The site on bacterial thiopurine S-methyltransferase considered here poses a problem of mixed chemistry: a binder must cover aromatic and aliphatic side chains while accommodating the charged groups among them. All structures and binding effects described below are computed predictions, not experimental observations.

Target sequence: MDAAFWLARWEQQQIGFHQTEINSHLQAFWPQLGLEQGAQVFVPLCGKSRDLLWLRAQGHSVLGVEISRLAVAAFFEENGLTPEVSQLAPFERWECDGITILCGDFFALSAAMLEGCAAVFDRASLVALPAEMRSVYAAHLNALMPQGMEILLVALEYDQALMDGPPFAVHPEEVEALYGERFAVETLYMIDTIDESPRFRQKGLQHLLERVYRLSPR

Starting minibinder, 65 residues: MSYLAALLRLFERAAEAFKDDDGEFEYMTLPFPFKGETIPLPIPVPKGEEEKMREVIKAFSEEIQ

Folding the sequences together gives this model.
């Protein structure tokens, strides 16, 4: 079992079964942010997510961060893109057609690297992290964000005693604790997806809620 | 070292430790000591290799201390 095997298992555990598809909540709710044409958008811990392509097709310049070089390379190769690769220490910068992925550690990002960013899409970062690391993640993101930046966040809710994660349960009270000082926290949508998740049902979950938040600067 | 960097390096160590293993695997939640905490880590483990995986995790945790 090689690094590619372990990377594939990482992607399956952190992002779930829908990783290869463009997220339906992104498509349904992103337009409500009312961003200007050409606005730069950020996707943390992006893996090889095709959500980047959808955001680019909406007219955004897209910035992602992913620590796995295998995942970054797979994104460009699987989508028929030929990237230019350069250095932006401590990152390796991969760029093609208005999509930039900084290959490196999210926790090494600086505010200068996010300057001009108007919004964040987070469906695979917060839920990928154990509880203490979620606090560190949110604090870092808060410190990096330009004024006026909004967040579209997708999180999961389930009985954490029944399943260890990842993906982890992040209930609305935690979202408010992590972001409520700086952001107005609004629920846009919530749905129970347990009937579409037989793997999680077999672990004893009776509910698997997906909640879509809009976090707007106060 | 961030959690993300540590996790990626742990996966690389697991890949090396099990490079000749082509058998079945199962997910187990194993303890991962990191920065004074013990993180419950769901990780794929080749069948019959739980103790070796625990040793890989322990050795790595001690290395990055």
């Amino acid at each position: 079992m090689d690094a590619a095997f372990w990377l594939a298992r990482w992607e399956q555990q952190q992002i779930g079964f829908h990783q290869t598809e463009i997220n339906s909540h992104l498509q349904a709710f992103w337009p409500q942010l009312g961003l200007e044409q050409g606005a730069q958008v950020f996707v943390p811990l992006c893996g090889k997510s095709r959500d980047l392509l959808w955001l680019r097709a909406q007219g955004h310049s897209v910035l992602g961060v992913e620590i796995s070089r295998l995942a970054v390379a797979a994104f460009f190769e699987e989508n028929g893109l030929t990237p230019e690769v350069s250095q932006l220490a401590p990152f390796e910068r991969w760029e093609c057609d208005g999509i930039t992925i900084l290959c490196g550690d999210f926790f090494a990002l600086s505010a200068a690297m996010l300057e001009g960013c108007a919004a964040v899409f987070d469906r695979a970062s917060l839920v990928a992290l154990p509880a203490e690391m979620r606090s560190v993640y949110a604090a870092h993101l808060n410190a990096l964000m330009p004024q006026g930046m909004e967040i579209l966040l997708v999180a999961l809710e389930y009985d954490q005693a029944l399943m260890d994660g990842p993906p982890f349960a992040v209930h609305p009270e935690e979202v408010e604790a992590l972001y409520g000082e700086r952001f107005a926290v609004e629920t846009l949508y919530m749905i129970d997806t347990i009937d579409e998740s037989p793997r999680f049902r077999q672990k004893g979950l009776q509910h698997l809620l997906e909640r879509v938040y809009r976090l707007s600067p106060r | 070292m961030s959690y993300l960097a540590a996790l990626l390096r742990l996966f690389e160590r697991a890949a090396e430790a099990f490079k000749d293993d082509d058998g079945e695997f199962e997910y187990m939640t194993l303890p991962f000591p990191f920065k004074g905490e013990t993180i419950p880590l769901p990780i794929p483990v080749p069948k019959g290799e739980e103790e070796k995986m625990r040793e890989v995790i322990k050795a790595f945790s001690e290395e990055i201390q």

The binder meets the target through its first helix, two strands and nearby loops. Each round applies swaps to the template, meaning the best design so far, and they are carried forward only if the variant outranks it. Swapped residues always belong to the binder.

The first round combines S2->T, D21->E and F25->Y. S2 hydrogen-bonds to target D105 and rests on F107, loop residue D21 shares a backbone hydrogen bond with target M1, and F25, in the first strand, lies against target M1, F5 and R9. The set is predicted to impair binding. The variant cannot be placed reliably on the target, so no contact identifies which of these conservative changes is responsible.

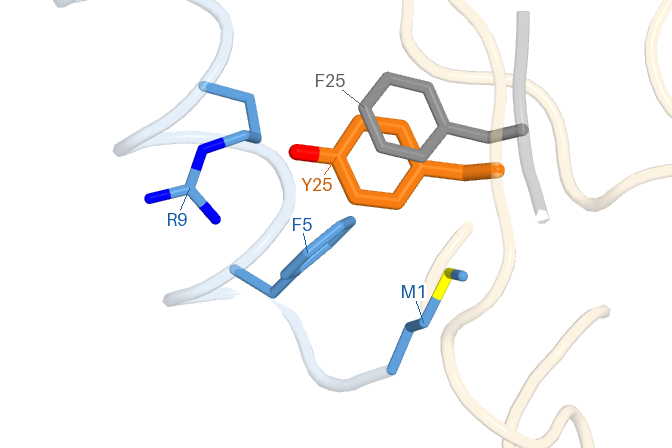
Binder swap F25->Y beside target M1, F5 and R9, with the old side chain gray, the new one orange and target residues blue. Each close-up shows one of several predicted models, with close polar atoms joined by dashes; some don't hold up in repeat predictions, and the text doesn't count them.

Next come L8->V, A14->F and I43->T. In the first helix, L8 touches target I67 and S68 and A14 touches target W6, while I43 in the second strand has no steady partner. The predicted effect is positive, and the variant becomes the template. V8 keeps I67, F14 lies against W6 and T43 grazes it. Binder F11 also gains target A3 and L7, although binder D21 and T29 lose their hydrogen bonds. A phenyl ring can cover more of a tryptophan than a methyl group can, which may contribute to the gain.

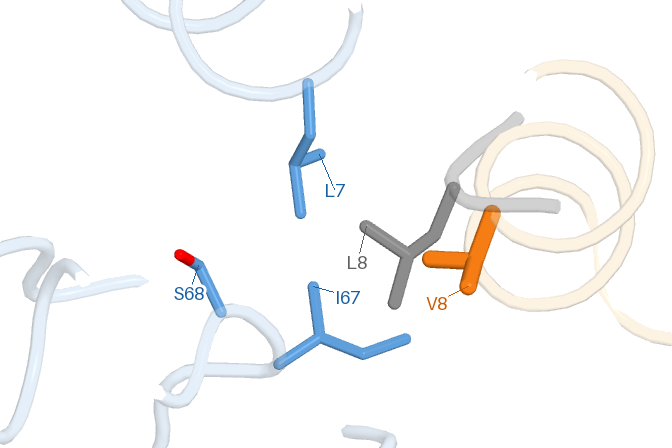
Binder swap L8->V with target L7, I67 and S68.

Round 3 introduces A15->L, I39->L and P46->A. A15 sits against target D2 and A3, I39 against target P130, and P46 brushes target M1. This variant is expected to be a much weaker binder, and its placement is uncertain. Leucine may crowd the spot where the helix passes the target's N-terminus, though the other swaps could share the cost.

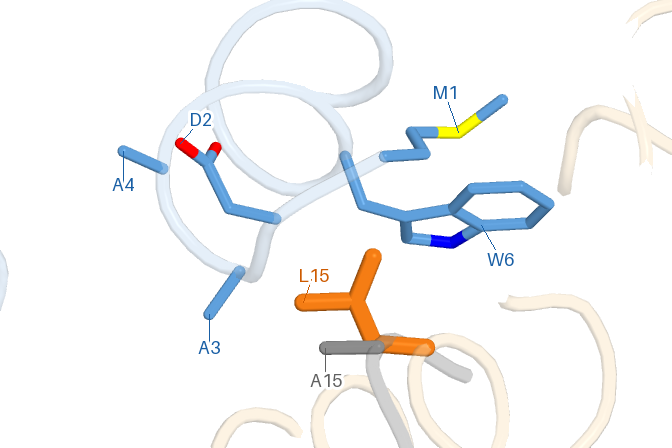
Binder swap A15->L among target M1, D2, A3, A4 and W6.

In round 4, F25->Y and I39->V alter strand residues that contact target F5 and P130, respectively. The pair is predicted to stabilize the complex and is carried forward. Y25 touches target M1 as well as F5, and the smaller V39 still reaches P130. Both swaps preserve the character of the side chain, so a finer fit is a plausible explanation.

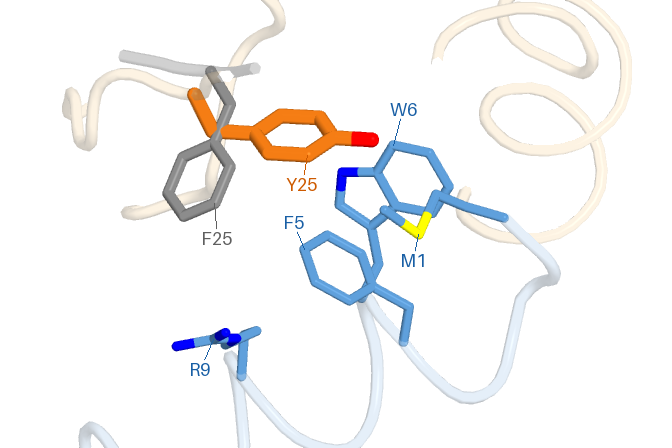
Binder swap F25->Y with target M1, F5, W6 and R9.

Round 5 tests K19->P, Y25->F and K35->N. K19 skims target M1, Y25 covers target M1 and F5, and loop residue K35 makes no lasting contact. By the score, the result is far inferior. P19 forms a backbone hydrogen bond with target M1 and F25 adds target W6, but binder L4, P40 and P44 lose target L45, D164 and F5, respectively. These scattered losses suggest a shift in how the binder sits, without showing which swap causes it.

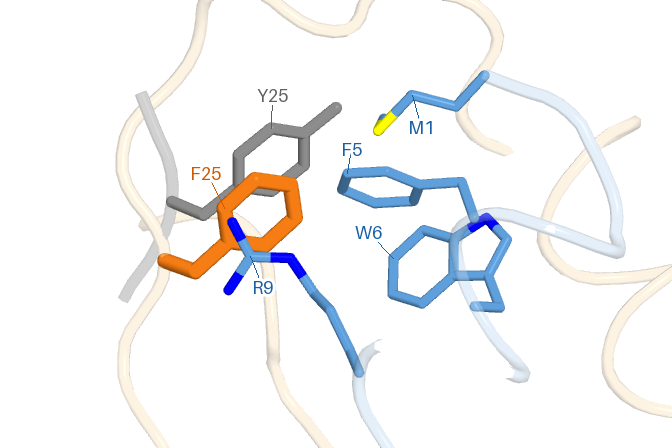
Binder swap Y25->F with target M1, F5, W6 and R9.

L7->N and E37->V make up round 6. Binder L7 leans on target W10, and E37 lies against the similarly charged target E132. Together the swaps are predicted to destabilize the complex. N7 hydrogen-bonds to W10 and V37 stays against E132, while binder F11 loses target A3 and L7. The new hydrogen bond probably fails to repay the loss of nonpolar packing around the tryptophan.

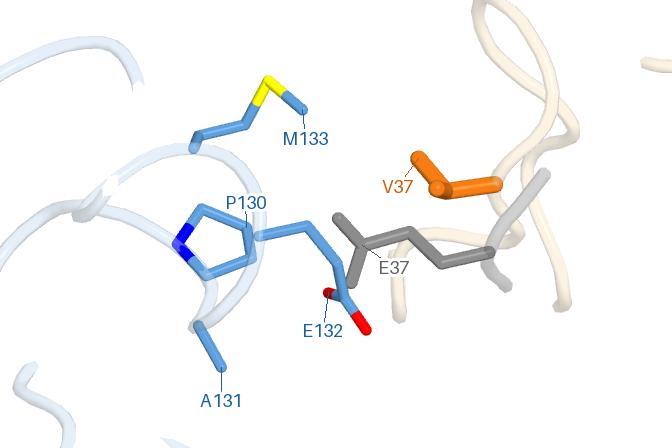
Binder swap E37->V near target P130, A131, E132 and M133.

Round 7 applies F14->M, E37->L and P44->A. F14 contacts target W6 and E37 contacts target E132. P44 nestles among target F5, W6 and R9, with a hydrogen bond from its backbone to W6. The predicted effect is negative. M14 and L37 retain their partners, whereas A44 keeps the hydrogen bond but packs only against F5. Removing the proline ring may leave this aromatic patch less well covered.

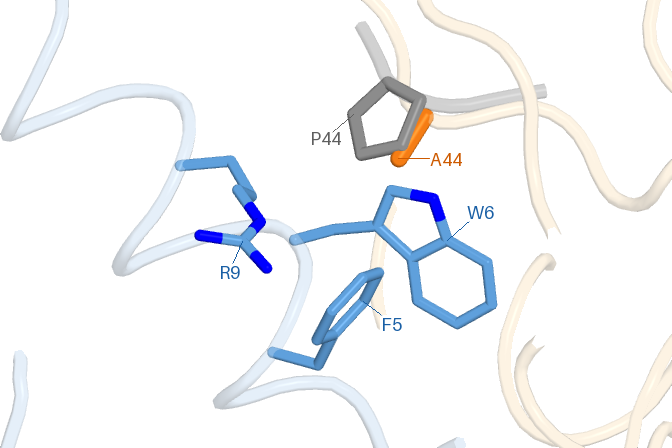
Binder swap P44->A facing target F5, W6 and R9.

Round 8 pairs F14->L, at the contact with target W6, and V39->M, at the contact with target P130. A weaker binder is expected. L14 still meets W6 and M39 extends to target E132 and M133, but binder F11 and E12 lose target A3, and binder P40 loses target D164. The longer side chain may gain its local contacts at the expense of fit elsewhere.

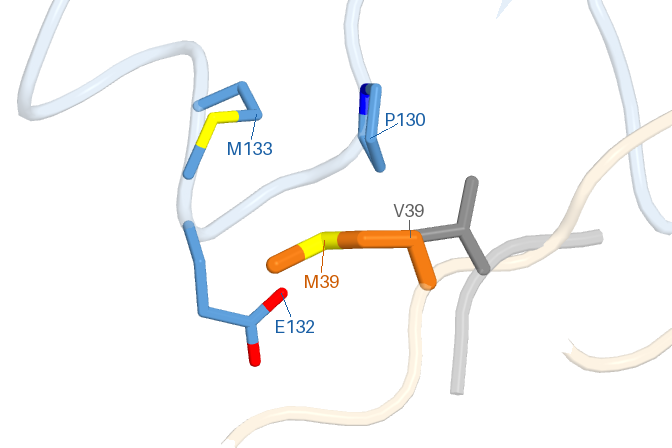
Binder swap V39->M with target P130, E132 and M133.

The swaps in round 9 are S2->D, E37->R and P44->A. S2 hydrogen-bonds to target D105, E37 adjoins target E132, and P44 fits against target F5, W6 and R9. The combination is predicted to impair binding. Binder D2 now places a negative charge near D105 in place of the hydrogen bond, R37 hardly reaches E132, and A44 loses F5 and the bond to W6. Repulsion and reduced packing are likely costs, with no salt bridge from the arginine to offset them.

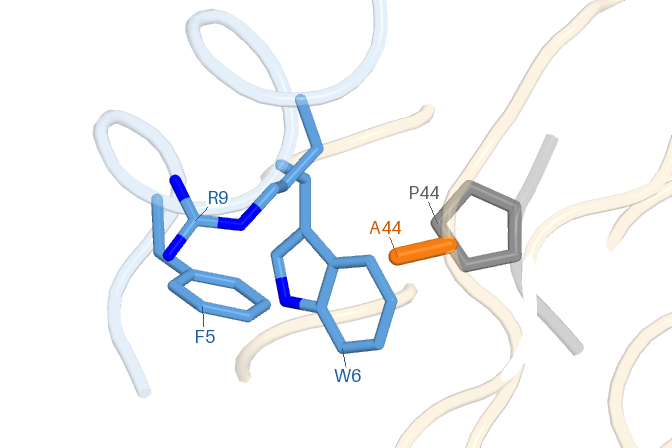
Binder swap P44->A beside target F5, W6 and R9.

Round 10 brings together A15->L, T43->I and P44->W. A15 abuts target D2, T43 lightly touches target W6, and P44 occupies the patch formed by target F5, W6 and R9. The predicted effect is strongly negative, and no dependable bound arrangement emerges. Both A15 and P44 are compact residues close to the target, so steric crowding is a reasonable inference.

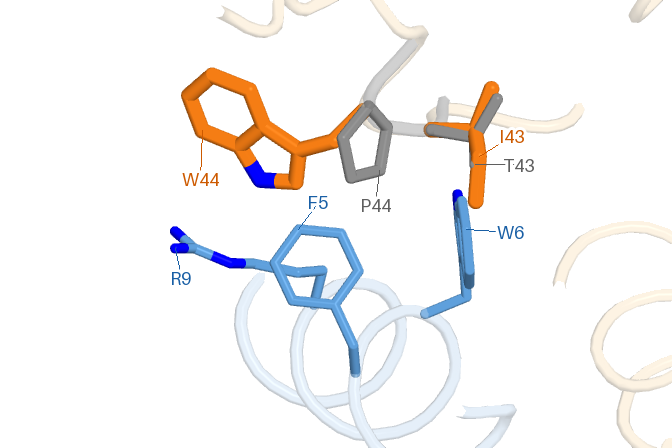
Binder swaps P44->W and T43->I, laid onto the template's pose, with target F5, W6 and R9.

In round 11 the changes are F11->S, E37->I and L41->A. F11 spans target A3, W6, L7 and W10, E37 meets target E132, and L41 just reaches target W10. They are predicted to destabilize the complex severely, and the new contacts cannot be assigned. A small, polar serine seems unlikely to replace a ring that bridges two tryptophans, although its effect is not isolated.

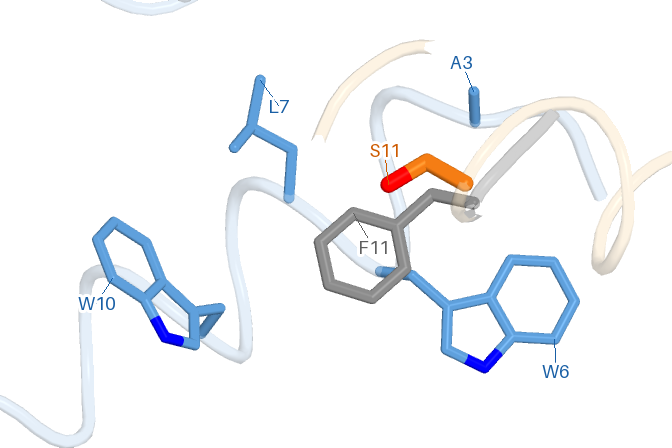
Binder swap F11->S, laid onto the template's pose, with target A3, W6, L7 and W10.

Round 12 alters the start of the first helix with Y3->L and L4->W. Y3 lies across target L129, P130 and M133, and L4 touches target W10, L45 and F107. The variant is far inferior by the score and has no well-defined position on the target. Shrinking one side chain while enlarging its neighbour may spoil the match in shape.

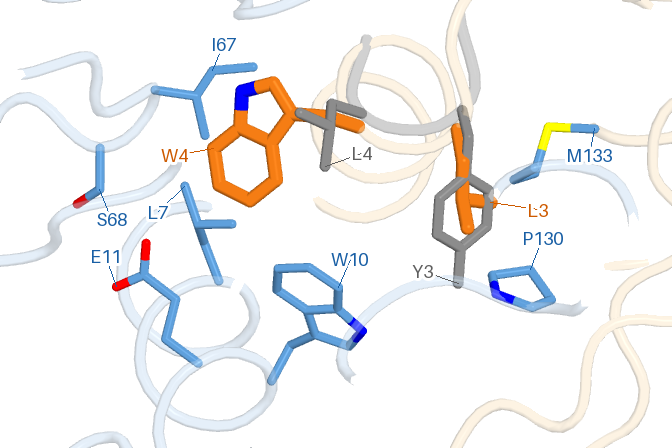
Binder swaps L4->W and Y3->L, laid onto the template's pose, with target residues including W10, I67, P130 and M133.

S2->K, F14->L and E37->K follow in round 13. S2 engages target D105 and F107, F14 covers target W6, and E37 sits by target E132. Binding is predicted to be greatly impaired. Although each lysine replaces a residue near a target carboxylate, no trustworthy structure shows them pairing. Opposite charge alone appears insufficient to carry this combination.

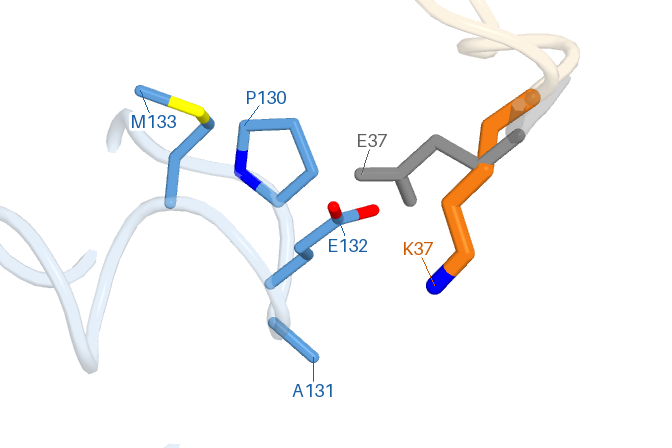
Binder swap E37->K near target P130, A131, E132 and M133.

Round 14 examines L4->I and L7->F. Both binder leucines touch target W10, and L4 also reaches target L45 and F107. The expected result is a much weaker binder, with its geometry unresolved. Because both replacements remain hydrophobic, the penalty probably reflects shape, whether the branching of isoleucine near the backbone or the bulk of phenylalanine.

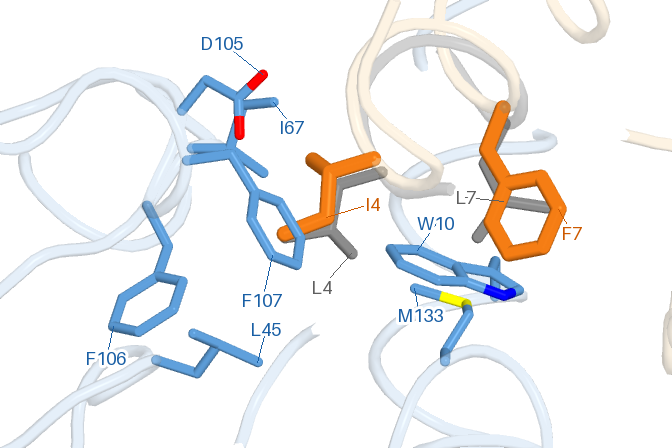
Binder swaps L4->I and L7->F with target residues including W10, L45, F106 and F107.

Round 15 uses F14->M, A15->G and E37->V, at positions that contact target W6, D2 and E132, respectively. Predicted binding is essentially unchanged, and the template is retained. M14 and V37 keep their partners, G15 only skims the target's N-terminal residues, and binder F18 gains target W6 and a backbone hydrogen bond with target M1. Small gains and losses may cancel. The tolerance of V37 here also points toward L7->N as the likelier liability in round 6.

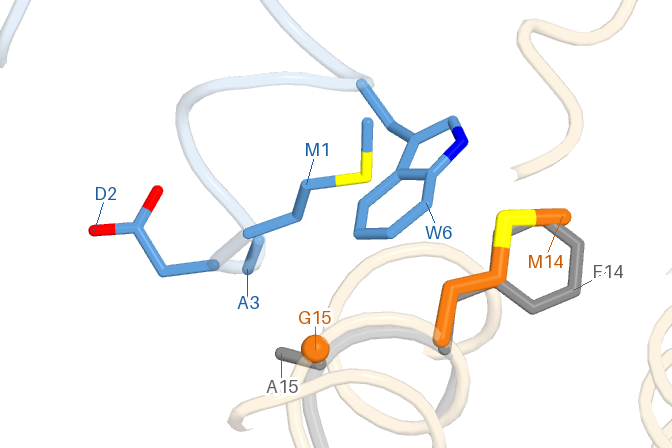
Binder swaps A15->G and F14->M with target M1, D2, A3 and W6.

Round 16 combines A5->I, K19->P and Y27->D. A5 makes glancing contact with target I67 and D105, K19 does so with target M1, and Y27 rests against target R9. The set is predicted to improve binding and becomes the template. I5 packs against D105, D27 forms a salt bridge with R9, and binder F18, P19 and D20 make backbone hydrogen bonds with M1. Charge pairing and a more ordered loop may both help, but K19->P also appeared in round 5, so proline alone does not ensure a gain.

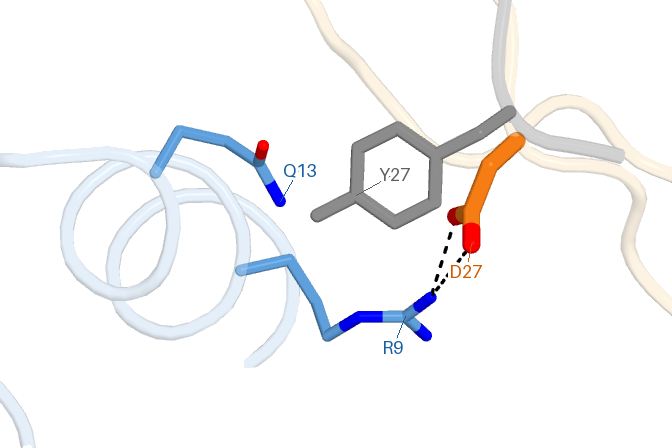
Binder swap Y27->D with target R9 and Q13.

Round 17 introduces L4->W, I5->L and E37->V. In this template L4 touches target F107 and I5 touches target D105. E37 lies against target P130 and E132 and hydrogen-bonds to the backbone of target A131 and E132. The variant is inferior by the score. W4 reaches target W10, L45, F106, F107, L129 and Y137, yet L5 only grazes its neighbours and V37 loses the hydrogen bonds. Those losses may outweigh the wider contact, or the tryptophan may itself fit poorly.

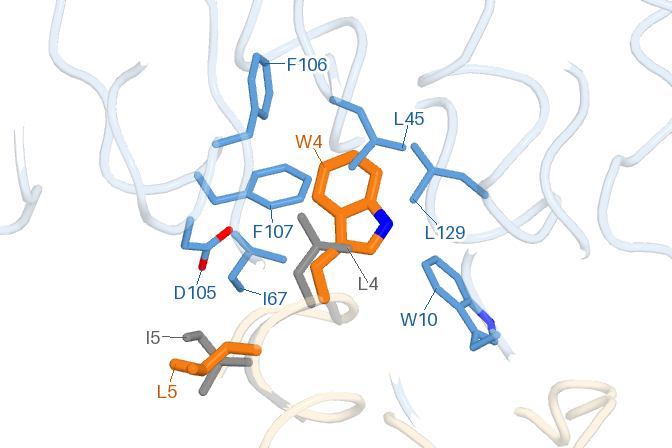
Binder swaps L4->W and I5->L with target W10, L45, I67, D105, F106, F107 and L129.

The best design overall is the template from round 16, which carries A5->I, L8->V, A14->F, K19->P, F25->Y, Y27->D, I39->V and I43->T. It is expected to be a far stronger binder than the starting design, and its interface is modelled with confidence.

Final sequence: MSYLIALVRLFERFAEAFPDDDGEYEDMTLPFPFKGETVPLPTPVPKGEEEKMREVIKAFSEEIQ

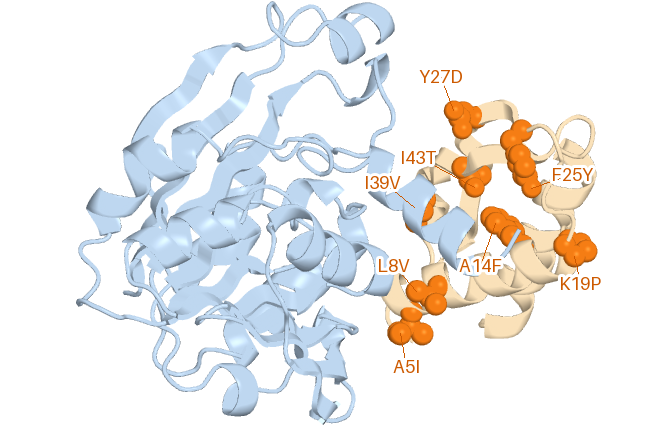
The whole final complex, with the target pale blue, the binder pale orange and side chains that differ from the start as orange spheres.

Against this target, the predictions favor closely fitted nonpolar packing around target W6 and W10. The binder supplies it through an aromatic F11 spanning both rings, L7 on W10, a large hydrophobic residue such as F14 on W6, and a compact P44 against target F5, W6 and R9. Binder Y3 and a modestly sized V39 cover the region around target P130, while binder L4 meets target F107 and binder V8 meets target I67. Around this core, the favored design has S2 hydrogen-bonded to target D105 with I5 alongside, an acidic D27 paired with target R9, and E37 bonded to the target backbone. Binder Y25 and the loop backbone from F18 to D20 hold target M1.

Because the swaps come in groups, preferences at single positions remain inferences. The predictions disfavor variants with added bulk at binder positions 15 or 44, alanine at 44, polar residues at 7 or 11, charge at 2, or reshaped side chains at 3, 4 and 7. A larger side chain that touches more of the target is not, for that reason alone, predicted to bind better.